The starting design was a 94-residue minibinder of four helices and a C-terminal loop, and it had no well-defined placement on its target, an MPN domain-containing protein from Lacticaseibacillus. All structures and binding outcomes here are predictions from modeled complexes, not measurements.

Target sequence: MTNINIDELPRVNVTDVTRELVTRLFGAANLTDQIAVNSICVRYPHMAGLAVADEDELAALNGVGPERARLLIAAVDAGEYAVRNLTFAQNQVVSSDQLGELLVRRMSGLIQEQMLVFFLNVKNEIIEEQTMFKGSIESSVTDQRVILRRALLLGSSRLIIAHNHPSGSLHPSAEDEEATSHLFAAGQIVGVNLLDHIIVGRDDYLSFREEGEL

Starting binder sequence: DEFLELARWFERRGGPADLAYARQTRAARGAAERYRDSGDAAFLREAHARLFAVYTAARRTFTTPEEERQLSALRKMMRRLYRRANPFSPFSYR

Predicted complex (target, then binder):
Amino acid sequence: MTNINIDELPRVNVTDVTRELVTRLFGAANLTDQIAVNSICVRYPHMAGLAVADEDELAALNGVGPERARLLIAAVDAGEYAVRNLTFAQNQVVSSDQLGELLVRRMSGLIQEQMLVFFLNVKNEIIEEQTMFKGSIESSVTDQRVILRRALLLGSSRLIIAHNHPSGSLHPSAEDEEATSHLFAAGQIVGVNLLDHIIVGRDDYLSFREEGEL
Amino acid sequence: DEFLELARWFERRGGPADLAYARQTRAARGAAERYRDSGDAAFLREAHARLFAVYTAARRTFTTPEEERQLSALRKMMRRLYRRANPFSPFSYR
Repeated sequence: MTNINIDELPRVNVTDVTRELVTRLFGAANLTDQIAVNSICVRYPHMAGLAVADEDELAALNGVGPERARLLIAAVDAGEYAVRNLTFAQNQVVSSDQLGELLVRRMSGLIQEQMLVFFLNVKNEIIEEQTMFKGSIESSVTDQRVILRRALLLGSSRLIIAHNHPSGSLHPSAEDEEATSHLFAAGQIVGVNLLDHIIVGRDDYLSFREEGEL
Repeated sequence: DEFLELARWFERRGGPADLAYARQTRAARGAAERYRDSGDAAFLREAHARLFAVYTAARRTFTTPEEERQLSALRKMMRRLYRRANPFSPFSYR
């Protein structure tokens, strides 16, 4: 009985993008080889697996060899770097997992609870990022008023909030849930959408959106 | 095989709820296997839905650090399954 590796499962609605891109890459390098392309597509039916592919393993695939393996790894590395820098250059928040993983790196070691508020435009570009220390705000109602006032002054139509739990627990408190619900409702009234609330623990995050709460 | 690791962890705990979680986790594994073999997207969505049911039930009672680690493992598995089933994820902020 074979092991099930989620990362090796095919993606739904897959076009044969891997085959097309690998074929173009090899063609551009004058290394066209249908056996090599087929071997790569069988081993890596989706490009995501190539991001962690081992060069020696690639070279061992039928028809590939060391030259094509080196080329493919370099192309994948270049693409990853380009995309990573485009995201930073655009200052855009695109998904809960992109932001959540970033925030784990930024906040997981903090001793004190703090809240981040991302004020976004309709394109999800960050207009302003504001840090609050939770203990410096008297109540969730006061926080809500401060946040929404700032959003309106900035012309921000979308918000994301995040905070860390120094304990490492990702379980939302009743206060977290109440504050989220109230900020969402009040924001809807004034045209400022709360897209997500992210809680950061030790090495993971919880997204209210992923949990079905937003 | 992370499905089997998780199912065995639930089985070792041995409570009635844990054994139900283990059965659902093994059923999710079976659905993922059928998806791999057939390409039928309904099986991939079934695998995710079964883990989501385990997660939503378990998170109501799981509080210890070890239990929190398993909730994290479940979230990570569900994220990976979901992204494979939905390349235009509703977790996108569009």

Each variant was built on and compared with the reference, the best design up to that point. All substitutions were in the binder.

## Variant 1: Phe91Asp

Phe91Asp was predicted to be tolerated, with no real gain. It replaced an aromatic ring in the C-terminal loop with a small acid, but the binder found no definite position with either residue. The starting design remained the reference.

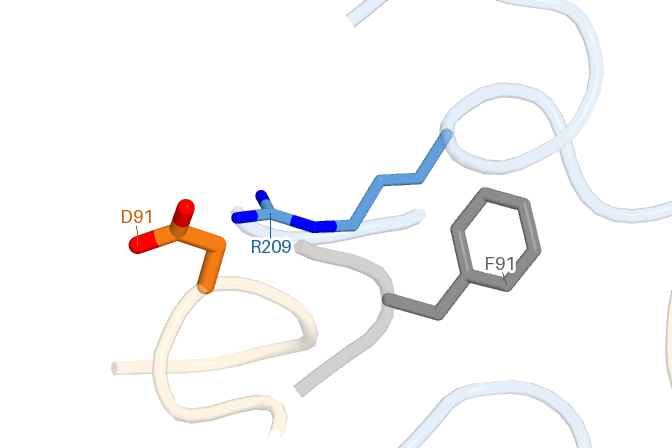
Phe91Asp near target Arg209, with the old binder overlaid on the new pose, the old side chain in gray, the new one in orange and target residues in blue. Here and below, any dashes link polar atoms that lie close in one sampled model; some don't hold up in repeat predictions, and the text doesn't count them.

## Variant 2: Asp1Leu + Arg79Glu

The prediction for Asp1Leu + Arg79Glu was damaging. The pair removed an acid from the N-terminal residue and reversed a charge on helix 4. Neither design docked reliably, so no contacts could explain the decline or assign it to one substitution.

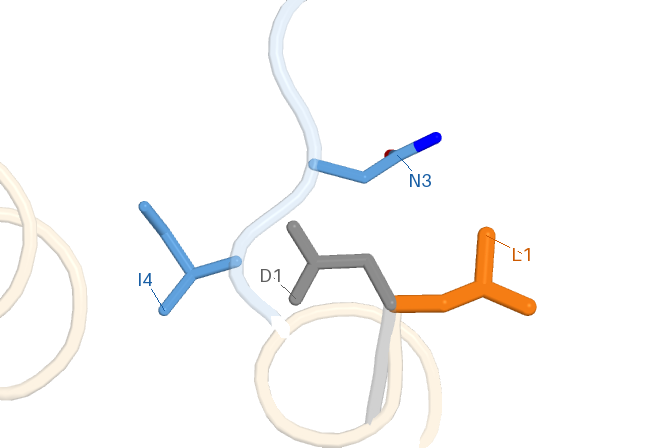
Asp1Leu beside target Asn3 and Ile4, with the old binder overlaid on the new pose.

## Variant 3: Tyr55Leu + Glu68Asp

Tyr55Leu + Glu68Asp was predicted to be advantageous and became the reference. The binder now settled on the target, although Leu55 on helix 3 only grazed target Glu211, and Asp68 on helix 4 only grazed target Ser169. Such light contacts hardly explained the gain. Smaller side chains may have let the helices seat more easily, but neither substitution was tested alone.

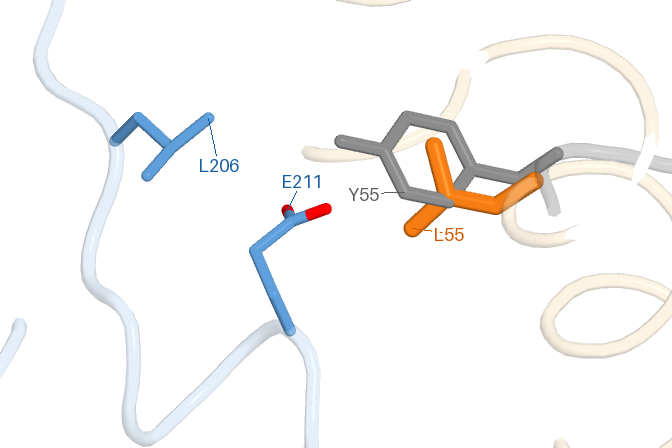
Tyr55Leu with target Leu206 and Glu211.

## Variant 4: Arg79Tyr

Arg79Tyr was predicted to be severely damaging. From helix 4, Arg79 had formed salt bridges with target Asp204 and Glu210, hydrogen-bonded to target Tyr205, including its backbone, and packed against Tyr205 and Glu210. With tyrosine, the binder lost its defined placement. A neutral ring presumably could not replace a guanidinium group, which can pair with neighboring acids while donating further hydrogen bonds.

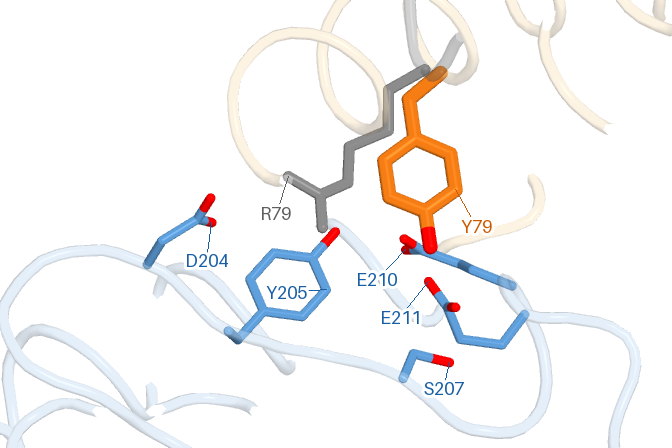
Arg79Tyr overlaid on the earlier pose, among target Asp204, Tyr205, Ser207, Glu210 and Glu211.

## Variant 5: Lys76Asn

Lys76Asn, also on helix 4, was predicted to be highly damaging. Lys76 had made only marginal contact with target Asp204, yet the variant no longer docked convincingly. That contact alone did not account for so large an effect. Lysine may have supplied useful positive charge near the acidic surface, or supported the helix better than asparagine.

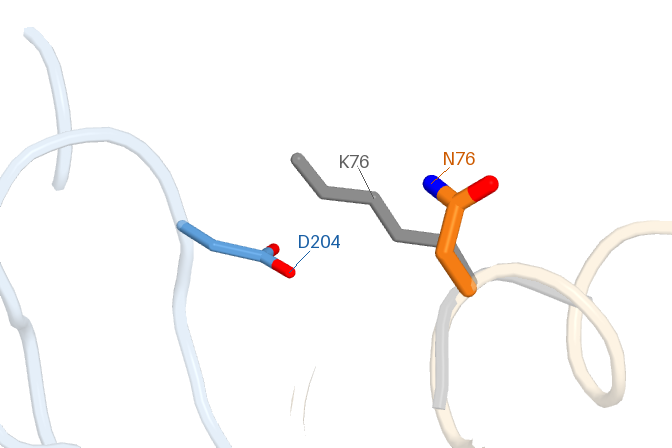
Lys76Asn next to target Asp204.

## Variant 6: Ser92Leu

Modeling indicated that Ser92Leu would be tolerated. The loop residue kept its backbone hydrogen bond to target Arg209, and leucine added packing against target Val94. Binder Tyr93 and Arg94 also gained backbone hydrogen bonds to target Asn124 and Arg158, respectively. These extra contacts brought no net predicted benefit, and the reference kept serine.

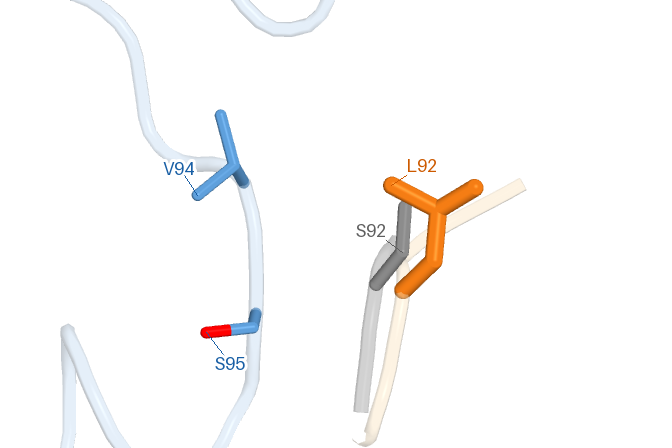
Ser92Leu beside target Val94 and Ser95.

## Variant 7: Glu2Tyr + Arg79Ala

Together, Glu2Tyr + Arg79Ala were predicted to be very damaging. Glu2 on helix 1 had merely brushed target Ile6, whereas Arg79 had engaged target Asp204, Tyr205 and Glu210. The variant had no dependable placement. Given the result with Arg79Tyr, losing the arginine was the likelier cause, though Glu2Tyr may have contributed.

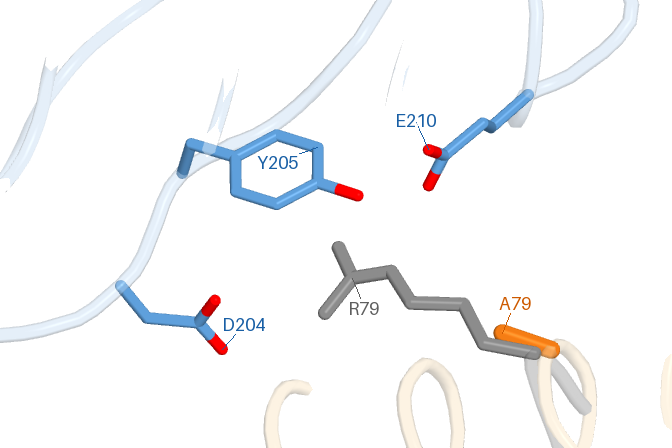
Arg79Ala overlaid on the earlier pose, facing target Asp204, Tyr205 and Glu210.

## Variant 8: Phe91Asp

On the current reference, Phe91Asp was predicted to be advantageous, and it was carried forward. Phe91 had packed against target Glu210 and shared a backbone hydrogen bond with target Ser96, while Asp91 only skimmed target Val94 and Ser95. Binder Pro87 gained packing on target Val12. Binder Tyr35 lost its hydrogen bond to the Val12 backbone, and binder Phe88 left target Val17 and Leu21.

These changes suggested a rearranged loop but did not clearly explain the gain. The same substitution had made no difference in Variant 1, so its value apparently depended on a binder that already docked.

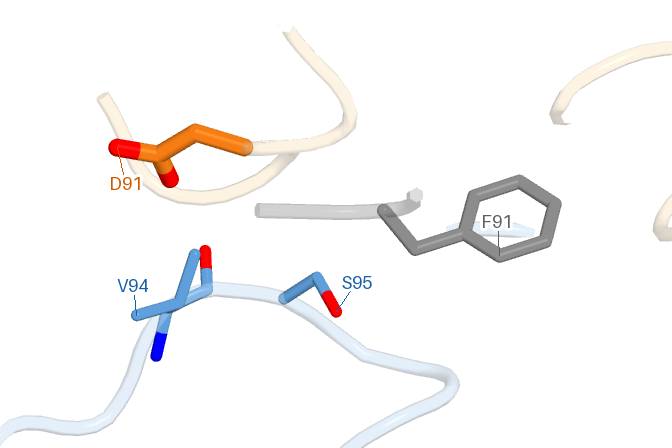
Phe91Asp with target Val94 and Ser95, the old binder overlaid on the new pose.

## Variant 9: Ala53Glu + Phe88Gly

An advantageous outcome was predicted for Ala53Glu + Phe88Gly, which became the reference. Neither position 53 on helix 3 nor position 88 in the loop held a persistent target contact, before or after. Binder Phe52, however, gained packing against target Gly212. The benefit was probably indirect, perhaps through a more flexible loop or a small adjustment of helix 3, and could not be credited to either substitution.

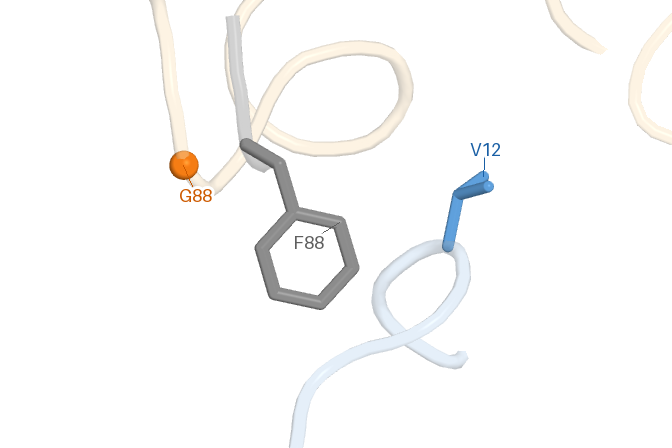
Phe88Gly near target Val12.

## Variant 10: Arg80Gln + Tyr93Glu

Arg80Gln + Tyr93Glu was predicted to be strongly damaging. Arg80 on helix 4 had packed on target Ile6 and formed a salt bridge with target Asp7, and glutamine kept neither contact. Tyr93 in the loop had nestled among target Val93, Ser95, Ser96, Ile160, Leu195, Asp196 and Arg209, hydrogen-bonding to Asp196 and, through its backbone, to target Asn124. Glu93 retained only a faint contact with Arg209.

The binder shifted, and its Ser92 lost the backbone hydrogen bond to Arg209. Glutamate seemed poorly suited to a partly hydrophobic pocket that already held an acid, although both substitutions removed interactions.

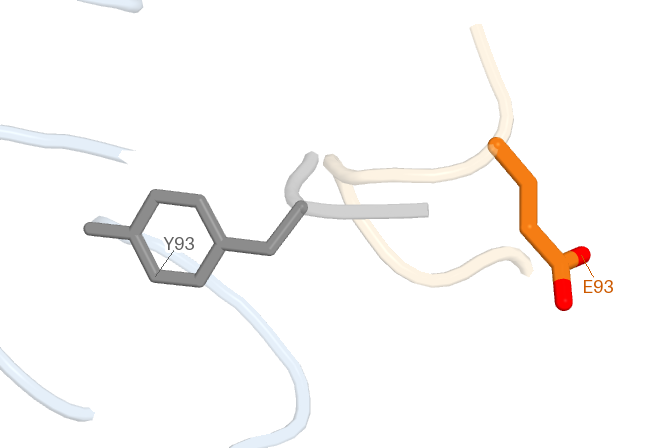
Tyr93Glu, with the old binder overlaid on the new pose and no target residue close enough to draw.

## Variant 11: Ala32Gly

Ala32Gly was predicted to be advantageous and was adopted into the reference. Ala32 on helix 2 had lightly touched target Ile4 and Leu9, whereas glycine made no lasting contact. Binder Tyr93 gained a backbone-to-backbone hydrogen bond with target Val94. Removing the methyl group may have allowed a better seating of the loop, but the contacts did not show how.

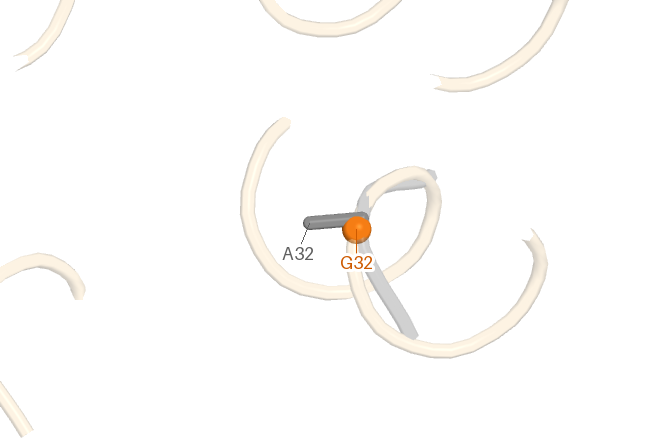
Ala32Gly, with the old binder overlaid on the new pose and no target residue within drawing range.

## Variant 12: Ala17Glu + Thr25Val

Ala17Glu + Thr25Val was predicted to be neutral. Both positions lay on helix 2 and had no sustained contact with the target in either design, which probably explained why an added charge and a lost hydroxyl mattered so little. The reference was unchanged.

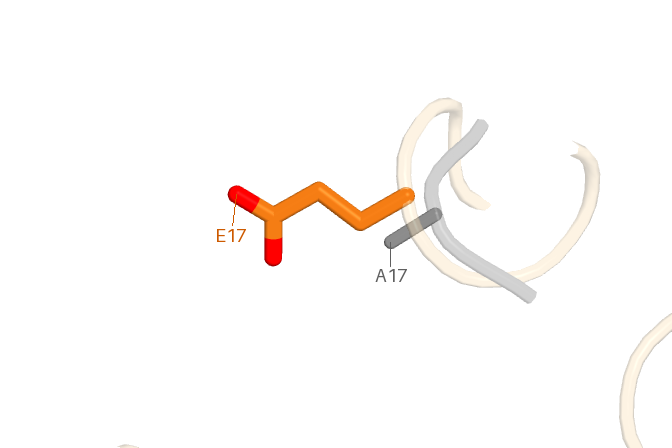
Ala17Glu, with no target residue near enough to show.

## Variant 13: Ala17Glu + Phe43Asp

The models suggested that Ala17Glu + Phe43Asp would be tolerated. Position 43 on helix 3, like position 17, stayed out of regular contact with the target. Binder Ser92 gained a hydrogen bond to target Ser96 without any overall predicted improvement, and the pair was not kept.

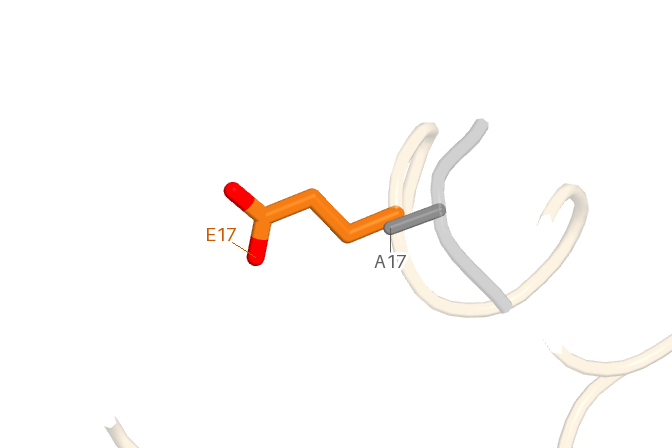
Ala17Glu in this variant, with no target residue close enough to draw.

## Variant 14: Tyr93Lys

On its own, Tyr93Lys was predicted to be severely damaging. Tyr93 had filled its pocket, now also touching target Leu99, and hydrogen-bonded to target Asp196 and the Val94 backbone. With lysine, no clear docking remained, even though its charge might have complemented Asp196. Since both lysine and the earlier glutamate variant fared badly, the pocket appeared to favor a broad ring with a polar tip over a flexible side chain of either charge.

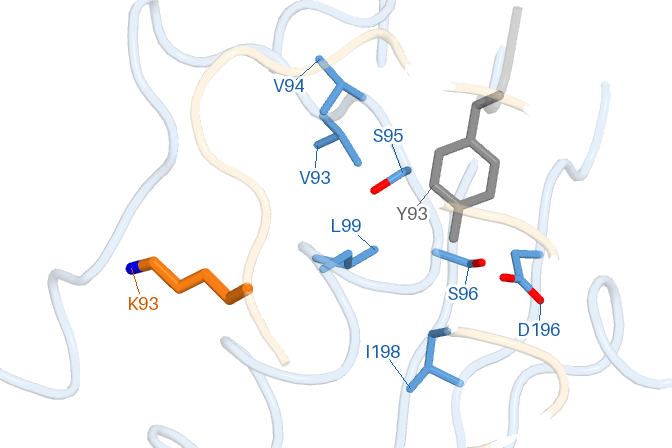
Tyr93Lys overlaid on the earlier pose, with target Val93, Val94, Ser95, Ser96, Leu99, Asp196 and Ile198.

## Variant 15: Phe52Ile + Asp91Asn

The prediction for Phe52Ile + Asp91Asn was highly damaging. Phe52 on helix 3 had packed against target Glu211 and Gly212, but Ile52 only grazed Glu210 and Glu211, while binder Leu55 gained packing on Glu211. Asp91 by now shared a backbone hydrogen bond with target Ser96 and lay close to the like charges of target Asp97 and Glu210. Asn91 kept that bond, removed the charge and packed on Glu210.

The loop change looked harmless, which pointed to the lost aromatic packing as the cause, but the substitutions were not separated.

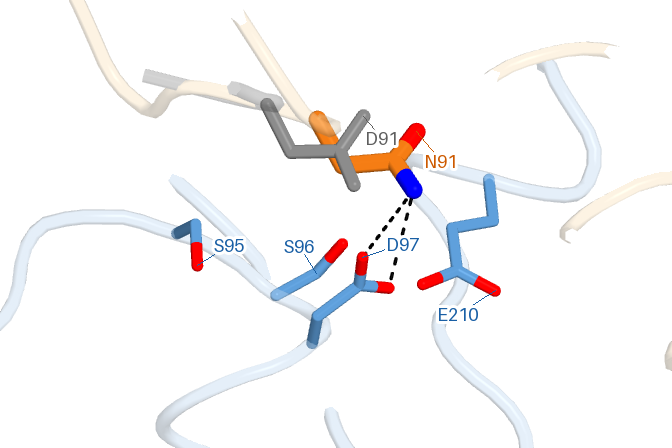
Asp91Asn with target Ser95, Ser96, Asp97 and Glu210.

## Variant 16: Arg75Met

Arg75Met was predicted to be very damaging. Arg75 on helix 4 had formed a salt bridge with target Glu211, and the methionine variant failed to settle on the target. Methionine is also long and flexible, so the missing charged group was the probable reason.

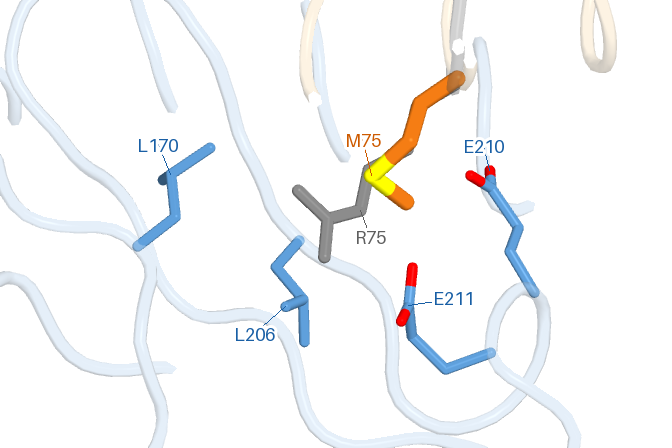
Arg75Met overlaid on the earlier pose, near target Leu170, Leu206, Glu210 and Glu211.

## Variant 17: Thr25Val

Alone, Thr25Val was predicted to be tolerated. Neither threonine nor the similarly shaped valine engaged the target consistently from helix 2, in line with Variant 12. The reference retained threonine.

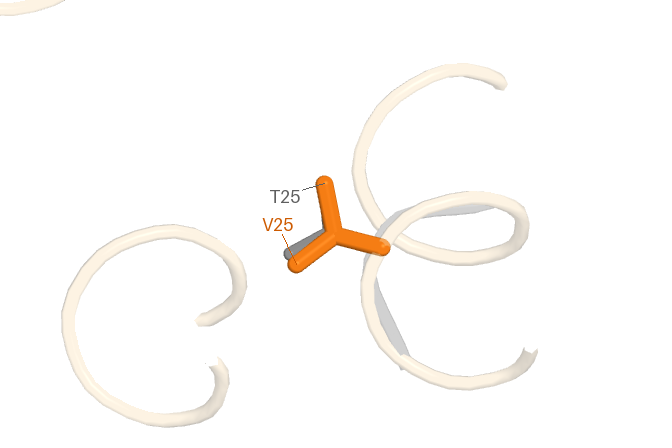
Thr25Val, with no target residue within drawing range.

## Variant 18: Lys76Gly + Arg79Gln

Lys76Gly + Arg79Gln was predicted to be strongly damaging. The pair removed the light contact of Lys76 with target Asp204 and the network linking Arg79 to target Asp204, Tyr205 and Glu210, leaving the binder without a defined position. Glutamine can donate hydrogen bonds but cannot form salt bridges, and glycine tends to weaken helices. Both positions had been sensitive individually, so either could have been responsible.

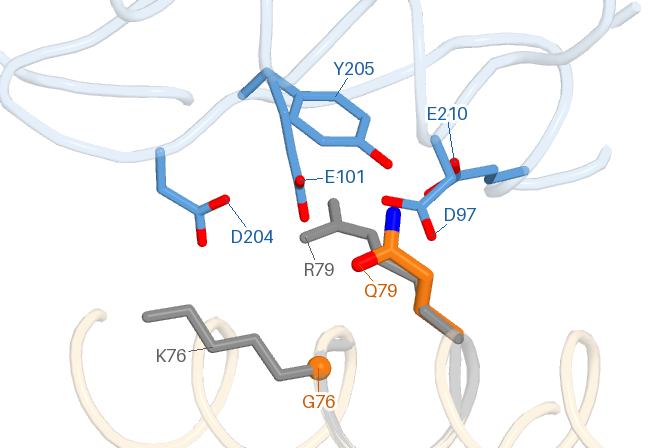
Arg79Gln and Lys76Gly overlaid on the earlier pose, with target Asp97, Glu101, Asp204, Tyr205 and Glu210.

## The final design

The best design was Variant 11, carrying Ala32Gly + Ala53Glu + Tyr55Leu + Glu68Asp + Phe88Gly + Phe91Asp. It was predicted to bind far better than the starting design, with a well-defined interface.

Final binder sequence: DEFLELARWFERRGGPADLAYARQTRAARGAGERYRDSGDAAFLREAHARLFEVLTAARRTFTTPEEDRQLSALRKMMRRLYRRANPGSPDSYR

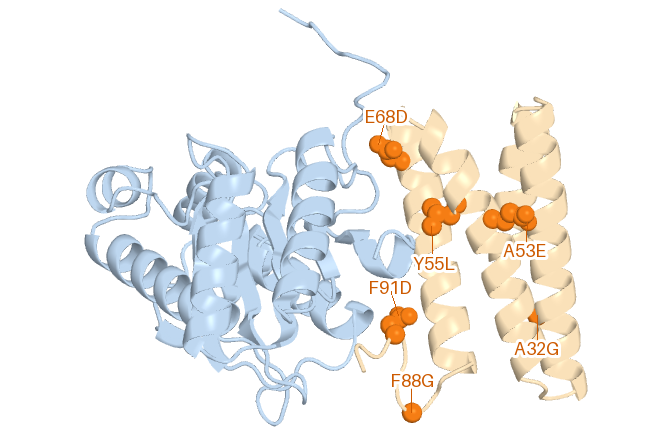
The final complex, with the target in pale blue, the binder in pale orange and side chains that differ from the start as orange spheres.

## What the target wants

The predictions favored positive charge facing the target's acidic C-terminal region. Binder Arg79 bridged target Asp204 and Glu210 while bonding to Tyr205, Arg75 paired with Glu211, and Lys76 mattered despite its slight contact. Binder Arg59 paired with target Glu211 and Glu213, Arg83 paired with Asp97, and Ser72 hydrogen-bonded to Asp204, although these positions were never varied.

The predictions also favored tyrosine at binder position 93, filling the pocket around target Val93, Leu99, Ile160 and Leu195 and bonding to Asp196. Beside it, the backbones of binder Asp91 and Ser92 held target Ser96 and Arg209. With less certainty, an aromatic ring was preferred at binder position 52, against target Glu211 and Gly212.

The changes to avoid were neutralizing binder positions 75, 76 or 79 and putting a charged side chain at 93. Positions 17, 25 and 43 accepted the substitutions tried. The predicted gains came mostly from smaller side chains at the margins of the interface, with the charged and aromatic anchors left intact.